# Fitting a nanobody to ATP synthase subunit delta

An aspartate sits beside a stretch of hydrophobic side chains on the helical surface of our target, ATP synthase subunit delta from Candidatus Kuenenbacteria. The starting nanobody meets it with serines from its CDR2 loop, while CDR1, CDR3 and the framework cover the surface nearby.

Target sequence: MNKYEQIKILAAALYGAARDKKQAELEKVVDNFGLHLKGKKLMSLLPEILNELERIYFEDKNIAAVQVISKNKLNDEQLAEIIRLVQNKSGKSARLRQCQDDELIGGTIVRYEDKLLDLSIKNQLTSLKKQLANY

Starting nanobody: QVQLQESGGGLVQAGGSLRLSCAASGRTSGILLMGWFRQAPGTEREFVAAISWSSGTTYYADSVKGRFTISIDKAKNTVYLQMNSLKPEDTAVYYCAALYLFLGYVLGAYWGQGTQVTVSS

Structure prediction before any mutation:
Amino acid sequence: MNKYEQIKILAAALYGAARDKKQAELEKVVDNFGLHLKGKKLMSLLPEILNELERIYFEDKNIAAVQVISKNKLNDEQLAEIIRLVQNKSGKSARLRQCQDDELIGGTIVRYEDKLLDLSIKNQLTSLKKQLANY
Amino acid sequence: QVQLQESGGGLVQAGGSLRLSCAASGRTSGILLMGWFRQAPGTEREFVAAISWSSGTTYYADSVKGRFTISIDKAKNTVYLQMNSLKPEDTAVYYCAALYLFLGYVLGAYWGQGTQVTVSS
Repeated sequence: MNKYEQIKILAAALYGAARDKKQAELEKVVDNFGLHLKGKKLMSLLPEILNELERIYFEDKNIAAVQVISKNKLNDEQLAEIIRLVQNKSGKSARLRQCQDDELIGGTIVRYEDKLLDLSIKNQLTSLKKQLANY
Repeated sequence: QVQLQESGGGLVQAGGSLRLSCAASGRTSGILLMGWFRQAPGTEREFVAAISWSSGTTYYADSVKGRFTISIDKAKNTVYLQMNSLKPEDTAVYYCAALYLFLGYVLGAYWGQGTQVTVSS
């Protein structure tokens, strides 16, 4: 069994065991999982298991993970417009993470679900606002 | 959202000590486990230590057992890593991570930005 398959199995098992549990029950599930990893000497896989849990959850709940990369931090109105754009285009709820990249010449890059939107010119943001206003 | 901020990194001579802190802010109810991971240039990210939020059970990589101690302060939503007897091989960016659940449906991981630890010989 390769490392990638092992990570998927462990993450799916944790996700399934944790589903619909109350806090006290969930604490026990997590403790048991930690002891299992320790006993099997698999603690080194924990970072990748946690990342796989997020992927499983987003797939299960039909959530689009959105990464916004810009030279300058965007304000709340700009972020809300990006969220609405992605939700309209994907038909999914969106969860946004903002990253600054000082090496960008300018503008904003939006990545979601293997798609990339380049909003690098002010006119593109203006066009986006007009497009959203028609809903 | 939960945000994690690491602090306490720096430059230290071999044999020395550092204490790292990771403070969780935002919606912090539902933290289940917190841990420390590290990555040196040209290597994969490596597990260092973790602690169960409720039970206090600790987990350590073999390479740090006996030298590093993980602990928590629940009142401050903070995890600590006491690093003693530091070696040049401990040089890395140290990342904090949390396993976190919103009530009823979100089991996910949150990562900090990292803090540099440099151990000179």

All structures and binding effects here are model predictions, so experiments might tell a different story. Residues are numbered sequentially along each chain, not by an antibody scheme. Each variant is built on and compared with the reference, the best design so far.

## The edge of CDR2

What happens when binder Tyr59 is swapped to Trp?

Result: The variant ranks about level with the reference, and Tyr59 stays. Both rings lie against target Gly34, Lys38 and Met43. Tryptophan adds a hydrogen bond to the Gly34 backbone, with no evident benefit.

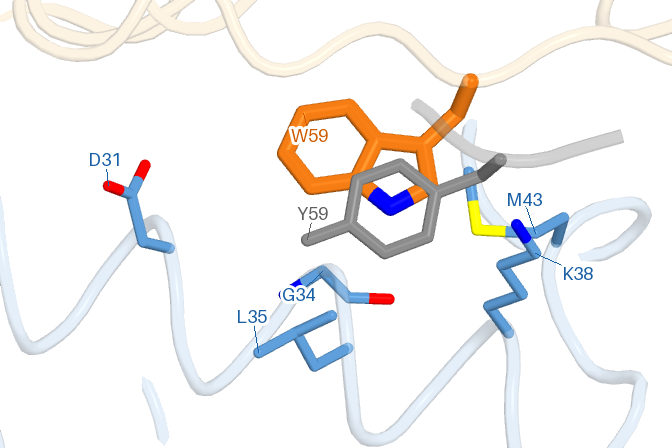
Tyr59 to Trp, with the old side chain gray, the new one orange, and target residues including Gly34, Lys38 and Met43 blue. The close-ups each come from a single predicted structure, whose polar contacts are dashed; the text goes by what most predictions agree on, which may be fewer bonds.

What about binder Tyr59 to Gln?

Result: It ranks lower. Tyrosine covers target Gly34, Lys38 and Met43, but with glutamine the binder cannot be placed reliably. A flexible polar chain may be a poor substitute for a broad ring.

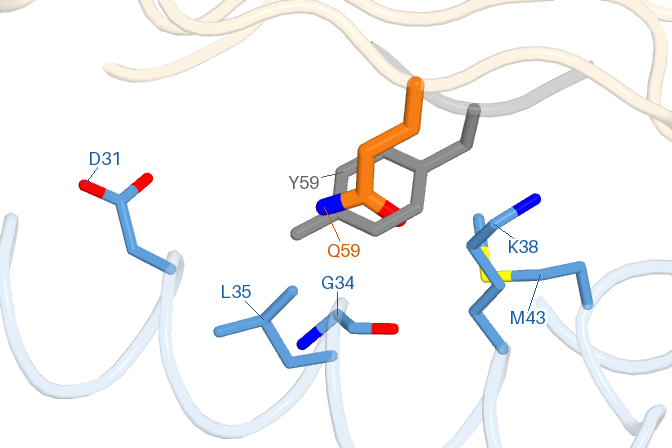
Tyr59 to Gln, with target Gly34, Lys38 and Met43.

## CDR1 and CDR3 along the helices

How does the binder fare with Gly30 to Phe plus Leu107 to Ile?

Result: The pair ranks higher and becomes the reference. Gly30 grazes target Gln23, while Phe30 finds no consistent partner at this stage. Ile107 keeps leucine's contacts with target Leu14, Ala18 and Leu53 and adds Tyr15. Its different branching may suit this hydrophobic patch, though neither swap can be credited alone.

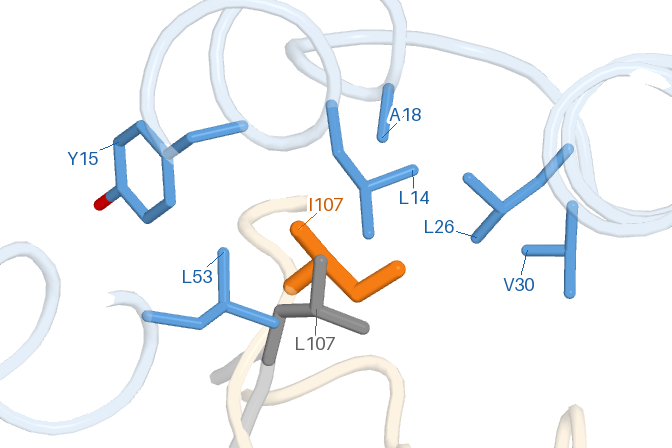
Leu107 to Ile, with target Leu14, Tyr15, Ala18 and Leu53.

What comes of binder Leu33 to Ser together with Phe102 to Trp?

Result: This variant ranks lower. Leu33 rests against target Val30, which serine hardly reaches, while either ring at binder position 102 meets target Tyr57. Binder Leu99 also leaves Val30 for target Leu50, and binder Ser54 gains a hydrogen bond to target Glu27. Uncovering Val30 is a plausible cost, but tryptophan could contribute too.

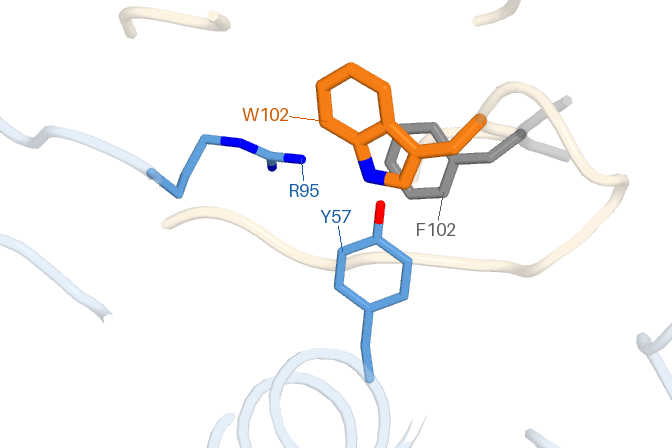
Phe102 to Trp, with target Tyr57 and Arg95.

Where does binder Tyr105 to Val land?

Result: It ranks far lower. Tyrosine leans on target Asp20, and their backbones share a hydrogen bond. Valine loses both interactions and only brushes target Ala18 and Arg19, while binder Leu32 loses target Leu26. A side chain that branches so near the backbone may reshape the loop.

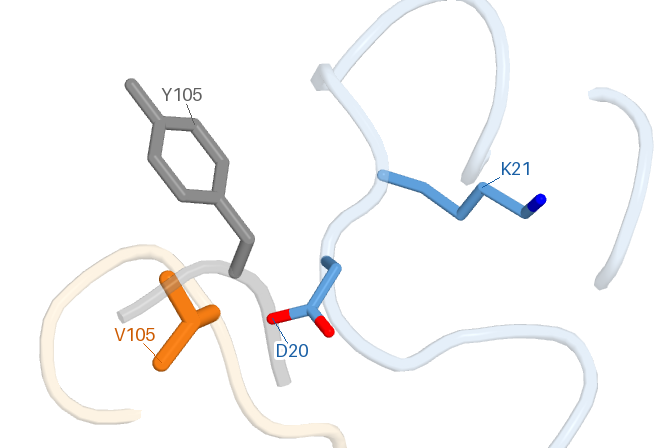
Tyr105 to Val, with target Asp20 and Lys21.

## Around target Asp31 and Tyr57

What does binder Ser55 to His do?

Result: The design ranks far lower. Serine's hydroxyl makes a hydrogen bond to target Asp31, whereas the histidine variant has no dependable predicted placement. The ring may be too bulky for a spot that suits a small donor.

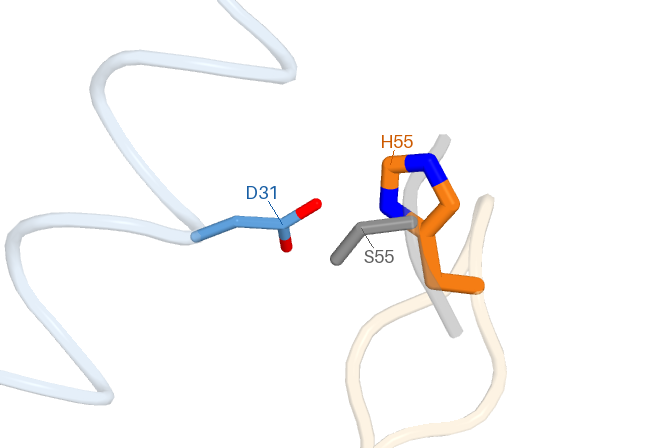
Ser55 to His, with target Asp31.

And binder Phe102 to Pro?

Result: Proline ranks higher and is carried forward. Like phenylalanine, it sits against target Tyr57. Binder Leu99 moves from target Val30 to Leu50, but that also happens in lower-ranked variants, so the contacts do not explain the gain. Proline's restricted backbone may steady CDR3.

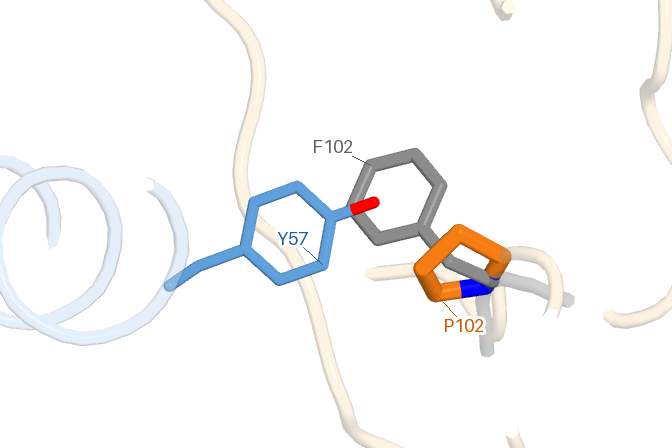
Phe102 to Pro, with target Tyr57.

What follows from pairing binder Ser54 to Thr with Tyr59 to Gly?

Result: The combination ranks far lower. In the reference, Ser54 touches target Glu27, and Tyr59 spans target Gly34, Leu35, Lys38 and Met43. The variant's position is too uncertain to assign contacts. Losing the ring is a likely cost, given the glutamine result, although threonine's share is unknown.

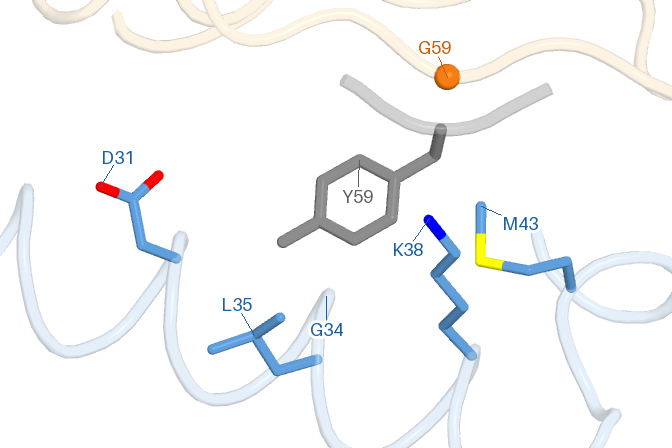
Tyr59 to Gly, with target Gly34, Leu35, Lys38 and Met43.

## The hydrophobic patches under CDR1 and CDR3

How does the interface respond to binder Leu32 to Phe?

Result: The swap ranks lower. Leucine nestles against target Leu26, Glu27 and Val30, while phenylalanine keeps only Val30 and reaches target Leu50. The whole binder shifts, its Leu33 losing Val30 and its Asp62 gaining a salt bridge to target Lys41. The larger ring seems to push the nanobody into a less favorable seat.

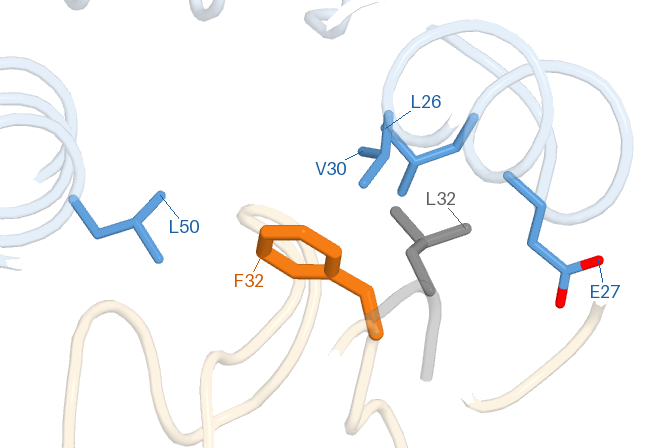
Leu32 to Phe, with target Leu26, Glu27, Val30 and Leu50.

What is the effect of binder Ile107 to Phe?

Result: It ranks lower than the reference. Isoleucine fits among target Leu14, Tyr15, Ala18 and Leu53, but phenylalanine leaves that patch and merely skims target Tyr57. Binder Pro102 loses Tyr57, and binder Tyr105 loses its backbone bond to target Asp20. The patch probably lacks room for a rigid ring.

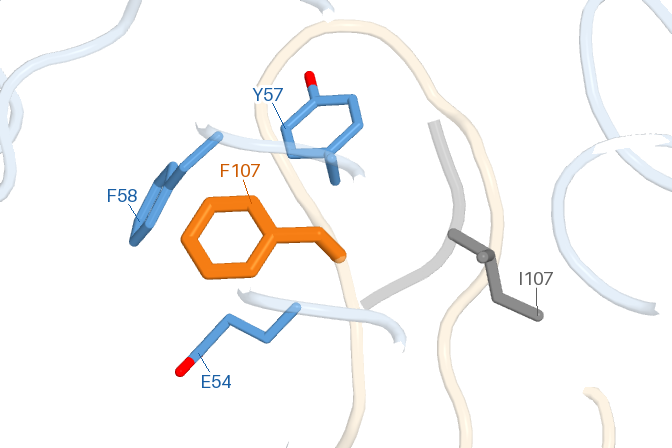
Ile107 to Phe, with the old binder laid onto the new pose, beside target Glu54, Tyr57 and Phe58.

## Across CDR2 and CDR3

What happens with binder Ser55 to Gly?

Result: Glycine ranks far lower. The hydrogen bond to target Asp31 disappears with no lasting contact in its place, and binder Tyr110 loses a hydrogen bond to target Arg95. Since both a larger and a smaller residue fare badly, serine's compact hydroxyl appears to be what counts.

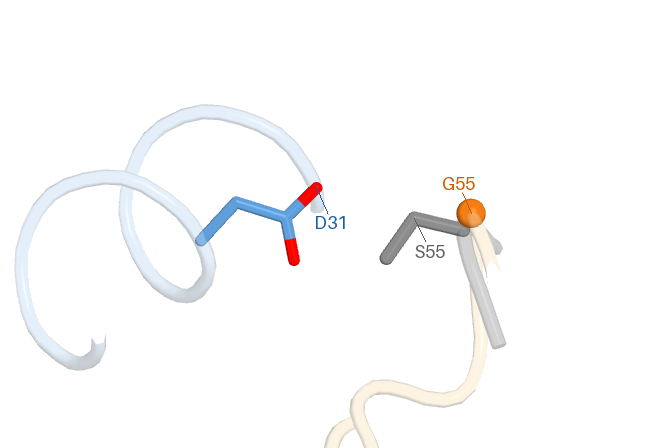
Ser55 to Gly, with target Asp31.

How do binder Tyr105 to Arg and Ile107 to Val fare together?

Result: They rank far lower. Arginine gives up the backbone bond to target Asp20 for glancing contact with target Tyr57 and Arg95. Valine retains only target Leu53 from isoleucine's patch. Binder Leu32, Val106 and Tyr110 lose contacts as well, suggesting a wider loosening that cannot be pinned on either swap.

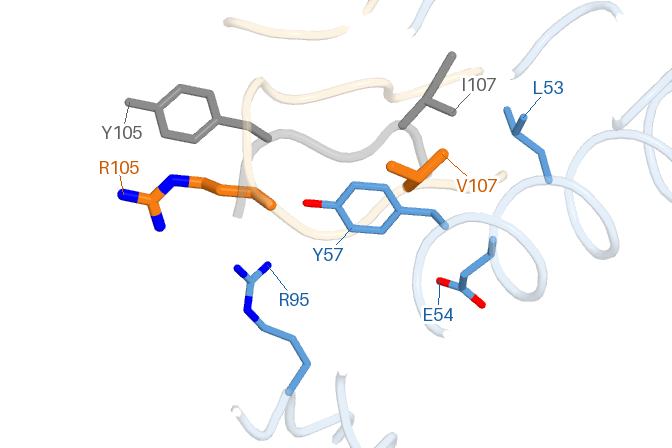
Tyr105 to Arg and Ile107 to Val, with the old binder laid onto the new pose, beside target Leu53, Glu54, Tyr57 and Arg95.

What about binder Ser54 to Met with Tyr59 to Lys?

Result: This pair ranks far lower. The original residues meet target Glu27 and the surface around target Lys38, but no trustworthy arrangement emerges for the variant. Lysine removes the ring and could be repelled by Lys38, though methionine's bulk may also matter.

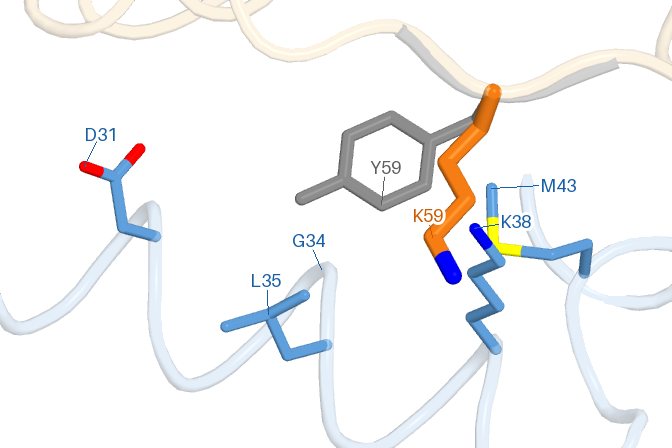
Tyr59 to Lys, with the variant laid onto the earlier pose, beside target Gly34, Lys38 and Met43.

Where does binder Val106 to Gly leave the design?

Result: It ranks higher and becomes the reference. Valine contacts target Tyr15, Arg19, Tyr57 and Lys61, whereas glycine only grazes target Ala18 and Leu26. Binder Tyr105 even loses its backbone bond to target Asp20, so that bond appears dispensable. The contacts do not account for the gain, but glycine may let the loop turn with less strain.

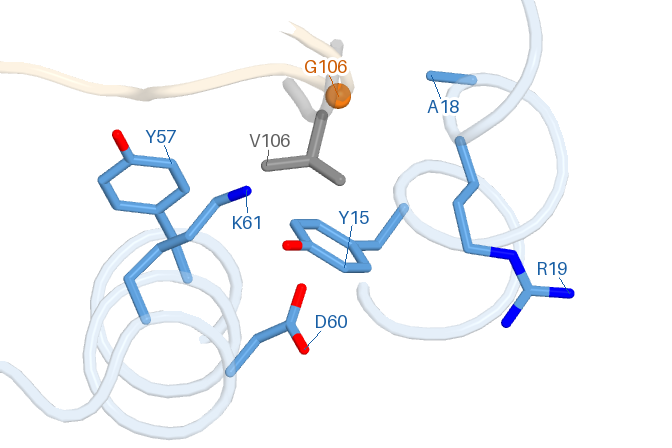
Val106 to Gly, with target Tyr15, Arg19, Tyr57 and Lys61.

What comes of binder Leu32 to Ile plus Ile107 to Tyr?

Result: The variant ranks far lower. Ile32 holds target Val30 but lets go of Leu26 and Glu27. Tyr107 leaves the hydrophobic patch for target Glu54, Phe58 and Arg97. The binder shifts, its Phe37 losing target Leu50 and its Phe47 losing target Leu46. This echoes the displacement of Phe107, although either swap could be responsible.

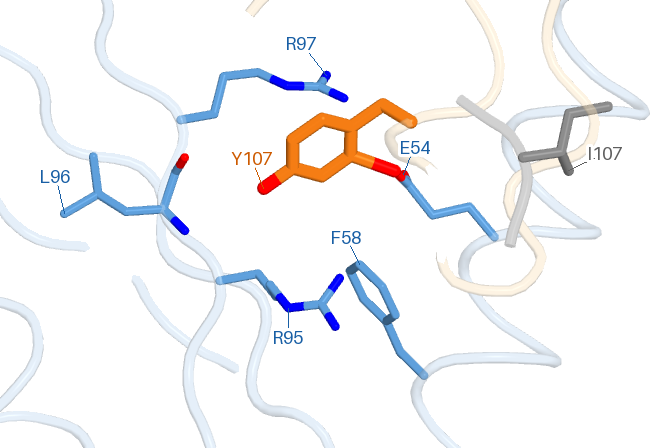
Ile107 to Tyr, with the old binder laid onto the new pose, beside target Glu54, Phe58 and Arg97.

## The whole interface

The best design carries Gly30 to Phe, Phe102 to Pro, Val106 to Gly and Leu107 to Ile. It ranks far higher than the start, and its interface is predicted with moderate confidence. Here binder Phe30 does rest against target Gln23, though its individual contribution is untested.

Final nanobody: QVQLQESGGGLVQAGGSLRLSCAASGRTSFILLMGWFRQAPGTEREFVAAISWSSGTTYYADSVKGRFTISIDKAKNTVYLQMNSLKPEDTAVYYCAALYLPLGYGIGAYWGQGTQVTVSS

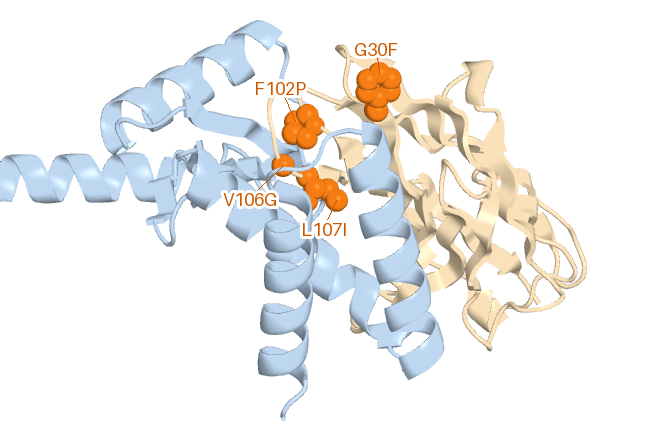
The final complex, with the target pale blue, the binder pale orange and the side chains that differ from the start as orange spheres.

So what does this target want? In CDR2, the predictions favor a small hydroxyl at binder position 55, joining Ser52 in hydrogen bonding to target Asp31. They also favor an aromatic ring, Tyr or Trp, at binder position 59 over target Gly34, Lys38 and Met43.

On the hydrophobic surface, they favor medium-sized aliphatic chains: binder Leu32 against target Leu26 and Val30, and binder Ile107 among target Leu14, Tyr15, Ala18 and Leu53. The preferred CDR3 also has Pro102, Tyr105 and Gly106, perhaps largely for loop shape. Binder Phe37, Phe47 and Trp111 cover the region around target Pro47, but no variant tests them.

The predictions argue against aromatic rings at binder positions 32 and 107, against replacing Ser55 or Tyr105, and against giving up the ring at position 59.